Student: The target is a phage protein from Listeria: MKFSVVEMLEIAIDARRLLADEIFRCEGALMSASHPAKIRRLKRKFEQSTKRHSEVQVSIEKLSKIEVELWGDEK

The starting nanobody is: QVQLQESGGGLVQAGGSLRLSCAASGSFFGFDSMGWYRQAPGKEREFVAAISFNGNTNYADSVKGRFTISRDNAKNTVYLQMNSLKPEDTAVYYCAVRLLTRGGLLYWGQGTQVTVSS

Modelled complex:
């Protein structure tokens, strides 16, 4: 099974959106949370999702650079 | 460069309705979240509502059940339907958008005045 650079970019962008949505849900839940254990769980989940989001963003940047190079070669 | 254009503010009687709009540009893949904040005279700016790219919503307790946020991802536009308005809702309303790739920074509109008379 092969994925083109464009297909890999689409997959990575979708993953970034899902992680952004998870971060958003954690933020919303933290606004109303009062129990210390729930707050700690939500903060850990927020931090993990933020880290993964950053990692996916690095991948998108690398894939985007490859795509630009392929476009330049086609000229 | 993120650009925001707000509209829909004005003067309305208590119990009335307004719909705010904010068109955003400057992100090819759209914004991670879009939302609204407000600032009444002599008070700090406060959160009103936000909506994620996938349509999840968060509301301040003071507006739940009265305000509805929505977005049109094709137009990069966020809307705030404000029903059952109260004088306490009088404020400058600011559109805000977020890009997590920019450290989670909020980008702000210039604000639109909403005045609710008794």

Tutor: All structures and binding effects here are computed predictions, untested by experiment.

Student: Does the nanobody mutant with F53H and T101D improve on the start?

Tutor: No, predicted binding declines. In CDR2, Phe53 packs against target Arg17, whereas His53 makes no lasting contact. CDR3 position 101 trades target Gln57 for Ile13 as the binder shifts, losing contacts elsewhere, including Ser52's hydrogen bond to target Asp21.

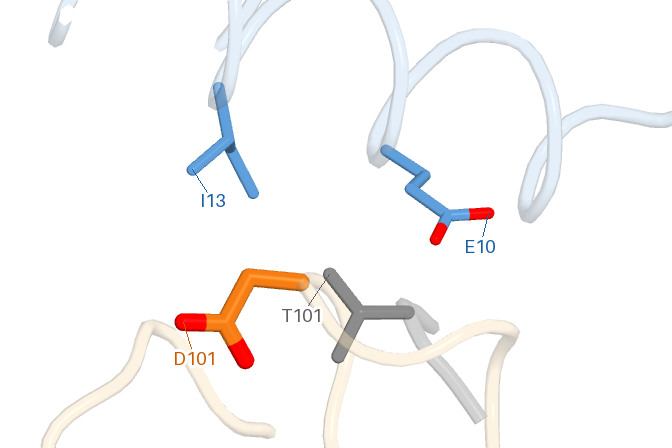
T101D near target Glu10 and Ile13, with the old side chain gray, the new one orange and target residues blue. Each close-up shows one of several predicted models, with close polar atoms joined by dashes; the text goes by what most predictions agree on, which may be fewer bonds.

Student: Does F29A with A50F outperform the running best, still the starting design?

Tutor: No, it is predicted to underperform badly. Phe29 in CDR1 rests on target Ile13, and Ala50 in CDR2 on target Phe24. The mutant cannot be placed reliably, perhaps because it removes one hydrophobic contact and crowds the other.

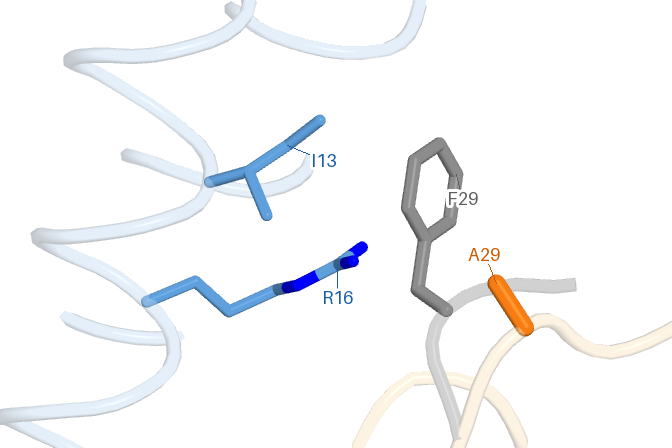
F29A beside target Ile13 and Arg16.

Student: Should I worry that T57I with L100A might wreck binding?

Tutor: Yes, binding is predicted to worsen sharply, with no dependable pose. Leu100 in CDR3 packs against target Ala20 and His53, which alanine may be too short to reach. Thr57 in CDR2 only grazes target Phe24, though its replacement could also matter.

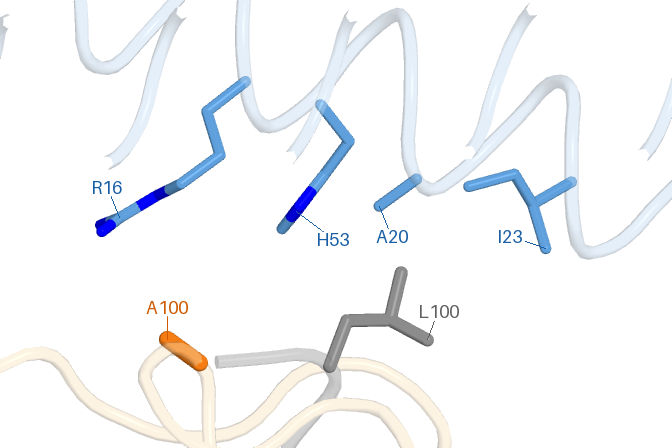
L100A among target Arg16, Ala20, Ile23 and His53.

Student: Do A50I and R98N improve binding?

Tutor: No, predicted binding falls steeply, and the placement is uncertain. Neutral asparagine cannot reproduce the salt bridge from CDR3's Arg98 to target Glu27, and isoleucine may crowd target Phe24 where Ala50 fits.

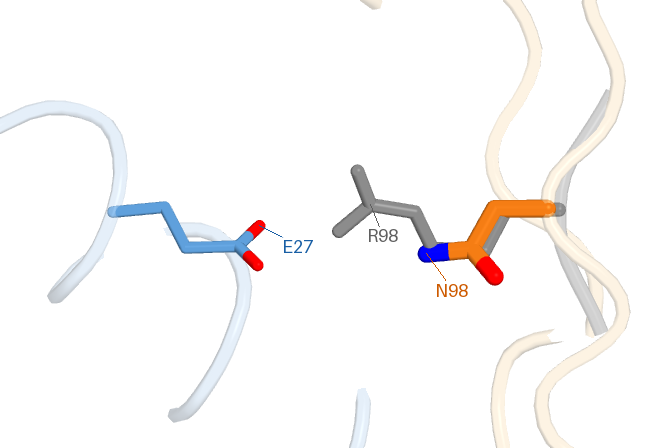
R98N with target Glu27.

Student: Does F53G with T101S beat the running best?

Tutor: No, it underperforms in the prediction and has no reliable pose. Both side chains shrink, possibly giving up packing on target Arg17 and Gln57, but their effects cannot be separated here.

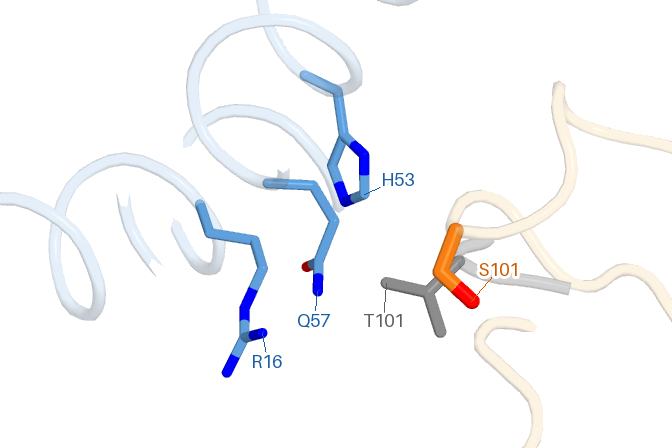
T101S near target Arg16, His53 and Gln57.

Student: Could S33R with T57I spoil binding?

Tutor: Yes, binding is expected to be much worse, with no convincing pose. Little Ser33 in CDR1 sits against target Phe24, where arginine may lack room. Ile57 again replaces a threonine at that ring's edge and could share the blame.

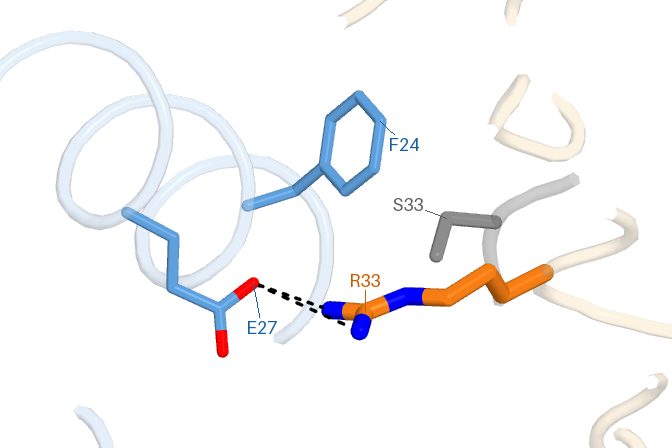
S33R beside target Phe24 and Glu27.

Student: Is binding improved by N54S and N56Y?

Tutor: Yes, predicted binding improves, making this the running best. In CDR2, Ser54 hydrogen-bonds to target Asp21, where Asn54 only packed. Tyr56 gives up Asn56's hydrogen bond to that aspartate but lies across target Asp21, Phe24 and Arg25. Plausibly, the broad ring supplies packing while serine takes over the polar role.

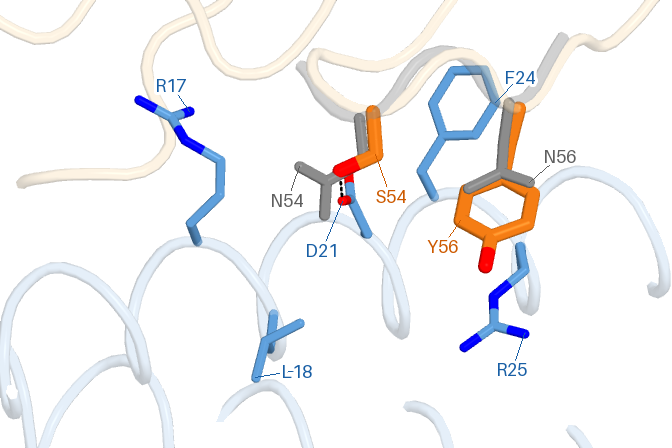
N54S and N56Y with target Asp21, Phe24 and Arg25.

Student: Does adding Y56N and L105P outperform that design?

Tutor: No, it is predicted to do far worse, with no settled pose. The ring covering target Asp21, Phe24 and Arg25 is gone. Leu105 has no stable target contact, but proline there could distort CDR3.

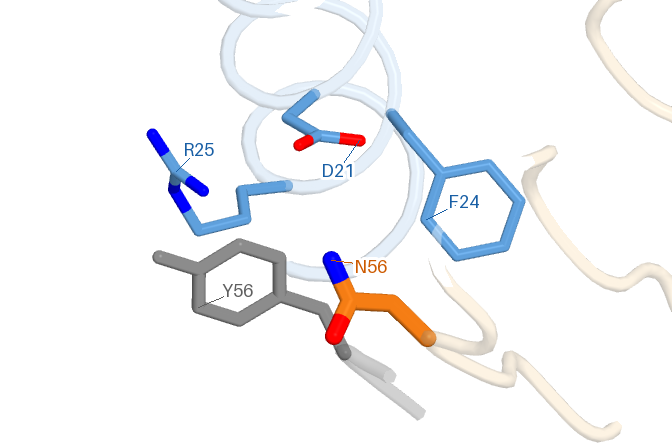
Y56N beside target Asp21, Phe24 and Arg25.

Student: I'm worried about G30S with F53G. Should I be?

Tutor: No, predicted binding is about the same, and the running best stays. CDR1's Gly30 brushes target Arg17 and Phe53 packs against it. Both contacts disappear, while binder Asn58 gains one with target Gly28. The ring at 53 seems dispensable here.

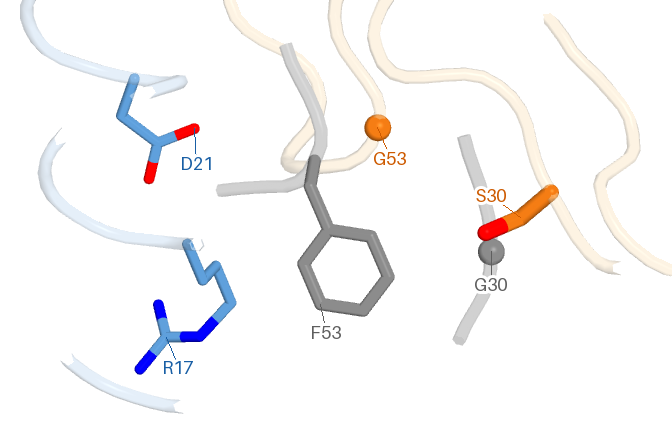
G30S and F53G near target Arg17 and Asp21.

Student: Do S54D and Y56D improve on the running best?

Tutor: No, modelled binding declines greatly. Both positions leave the patch around target Asp21 as the binder shifts, with Asp54 skimming target Gln57, Ile60, Glu61 and Ser64, and Asp56 meeting target Lys65. That acidic Asp21 probably repels the two new carboxylates.

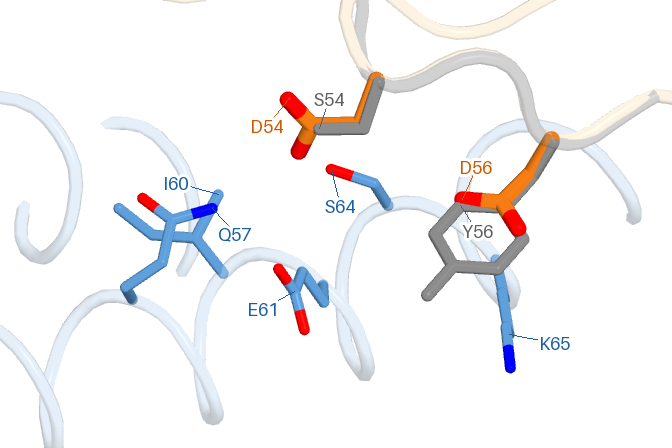
S54D and Y56D with target Gln57, Ile60, Glu61, Ser64 and Lys65.

Student: Does F31L with L100I outperform the running best?

Tutor: No, it is predicted to fall far behind, and the pose moves. Ile100 still touches target Ala20 and His53, and CDR1 position 31 has no firm contact before or after. These contacts don't explain the loss.

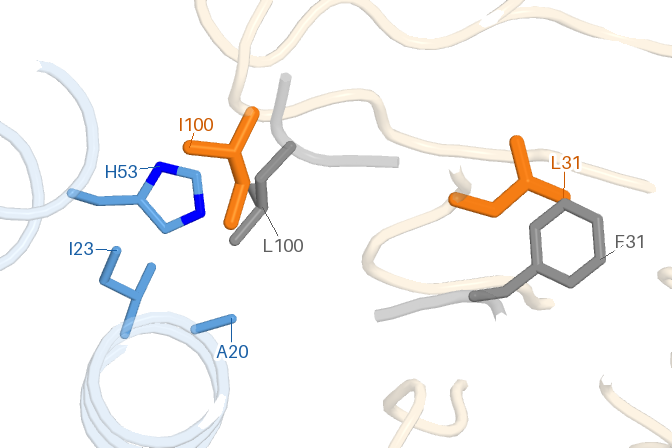
F31L and L100I with target Ala20, Ile23 and His53.

Student: Might S54N with L100W damage binding?

Tutor: Yes, predicted binding worsens greatly, leaving no trustworthy pose. The serine that hydrogen-bonds to target Asp21 is lost, but the start accommodates Asn54. That makes bulky tryptophan, crowding target Ala20 and His53, the likelier cause.

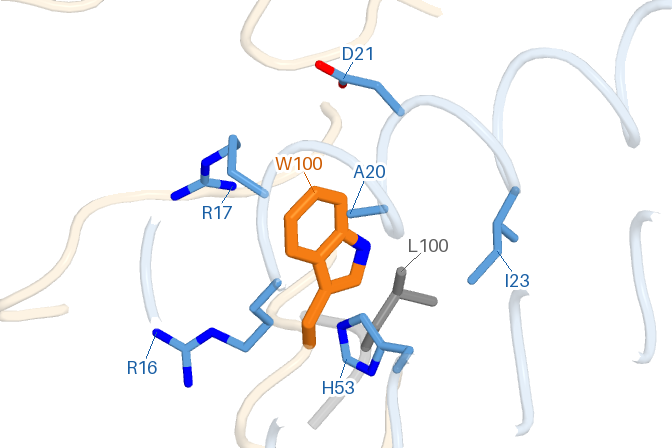
L100W among target Ala20, Ile23 and His53.

Student: Does binding improve with S33G and S54G?

Tutor: No, computed binding drops sharply, and the placement is unclear. Glycines remove the side chains that pack on target Phe24 and hydrogen-bond to target Asp21, and may also loosen both loops.

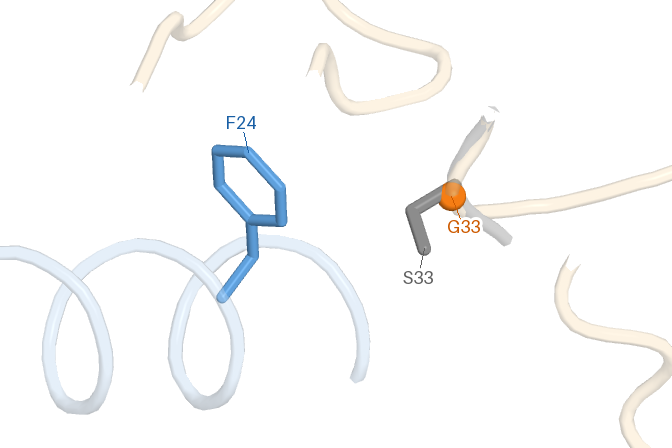
S33G beside target Phe24.

Student: Does F53H with L106F outperform the running best?

Tutor: Yes, it is predicted to bind better, and both substitutions carry forward. His53 keeps phenylalanine's packing on target Arg17, and binder Asn58 gains contact with target Gly28. Neither Leu106 nor Phe106 in CDR3 steadily touches the target. The benefit may be indirect, and neither substitution can take sole credit.

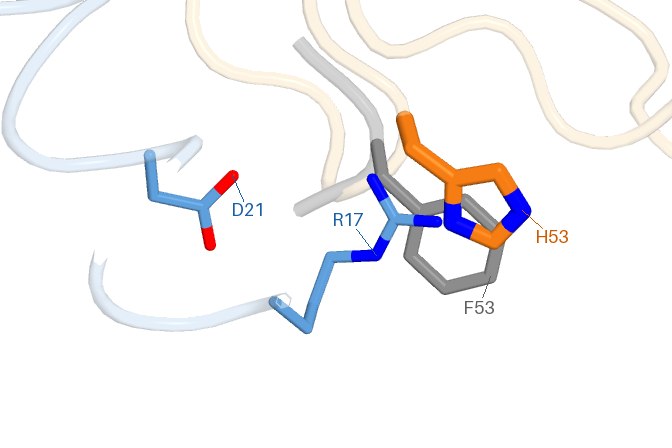
F53H near target Arg17 and Asp21.

Student: Should S52G with H53N worry me?

Tutor: Yes, binding is predicted to weaken greatly, in a different pose. CDR2 loses Ser52's packing on target Phe24 and His53's on target Arg17. Gly52 merely grazes target Val68, and Asn53 finds no regular partner. The old pair may help seat the loop.

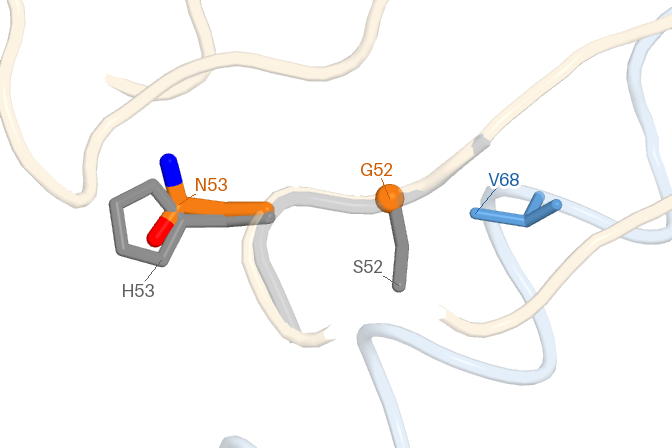
S52G and H53N with target Val68.

Student: Do F31L and Y56E improve binding?

Tutor: No, predicted binding declines steeply. Glu56 keeps packing on target Phe24 and Arg25 and forms a salt bridge with the latter, but sits close to target Asp21, where repulsion may outweigh that gain. Target Arg17 also loses Phe31's light touch and a salt bridge with binder Asp32, so F31L may contribute.

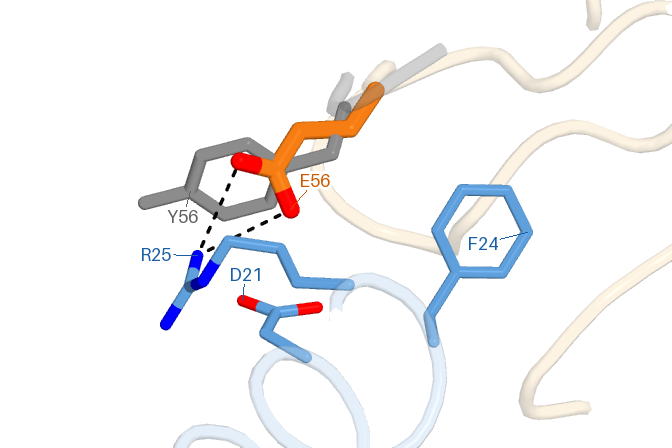
Y56E beside target Asp21, Phe24 and Arg25.

Student: Does T101D with L105A beat the running best?

Tutor: No, it is expected to underperform. Position 101 still meets target Gln57, and 105 still lacks a stable contact. His53 gains a hydrogen bond to target Arg17 and Leu100 reaches target Ile23, but losing Asp32's salt bridge to target Arg17 may cost more.

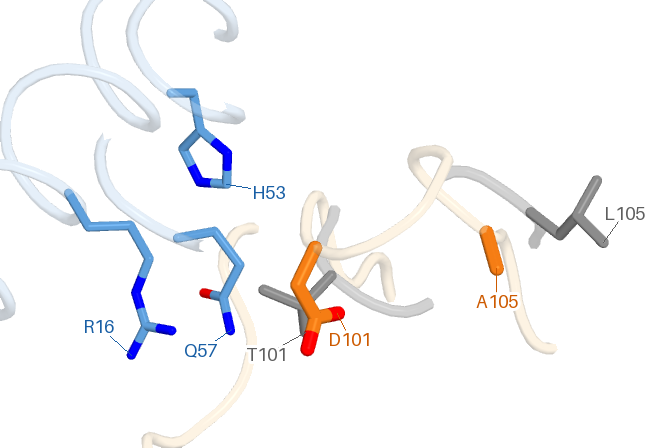
T101D and L105A with target Arg16, His53 and Gln57.

Student: Could A50Y with R98N wreck binding?

Tutor: Yes, predicted binding is far worse, with no credible pose. Again, a larger residue replaces alanine against target Phe24 while the arginine pairing with target Glu27 disappears. Either could be responsible.

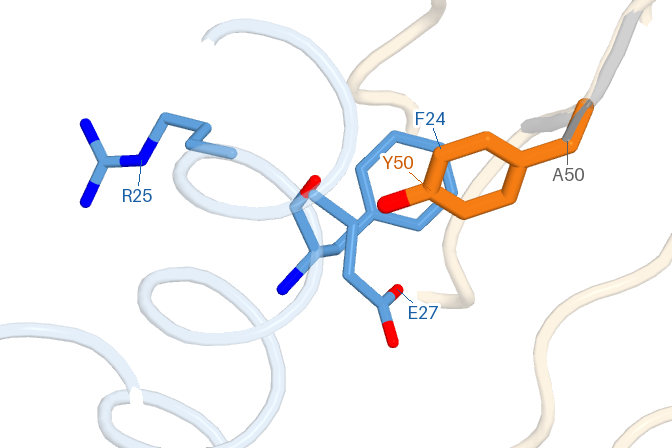
A50Y near target Phe24, Arg25 and Glu27.

Student: Which design is best overall?

Tutor: The one carrying F53H, N54S, N56Y and L106F. It is predicted to bind far better than the start, with moderate confidence in its interface.

Its sequence is: QVQLQESGGGLVQAGGSLRLSCAASGSFFGFDSMGWYRQAPGKEREFVAAISHSGYTNYADSVKGRFTISRDNAKNTVYLQMNSLKPEDTAVYYCAVRLLTRGGLFYWGQGTQVTVSS

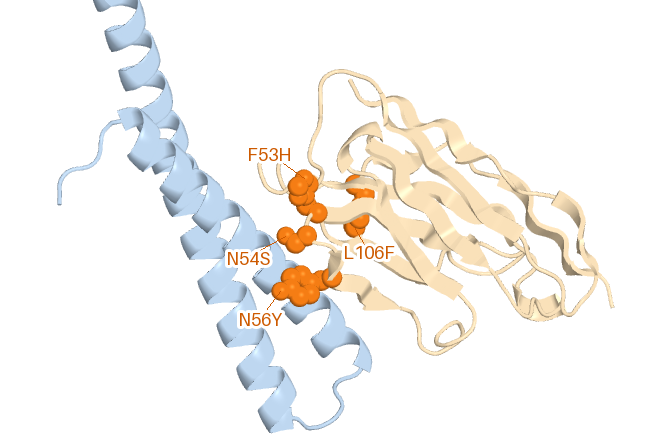
The final complex, with the target pale blue, the binder pale orange and side chains that differ from the start as orange spheres.

Student: What does this target want from a binder?

Tutor: The predictions favor close packing around Phe24 on the target's helical surface, using the binder's small Ser33, Ala50 and Ser52, aromatic Tyr56, and Asn58, which also hydrogen-bonds to that phenylalanine's backbone. Framework Phe47 covers target Met31, and Leu100 fits against target Ala20 and His53.

They also favor matching polar partners: Ser54 donates a hydrogen bond to target Asp21, while Asp32 and Arg98 form salt bridges with target Arg17 and Glu27, respectively. Position 53 is more forgiving, whereas every mutant replacing Thr101, which rests on target Gln57, fares worse.

The predictions disfavor acidic residues at binder positions 54 and 56, bulk at 33 or 50, glycine in place of the interface serines, and replacing Phe31, Arg98 or Leu100. Since the substitutions all come in pairs, each single-position preference remains an inference.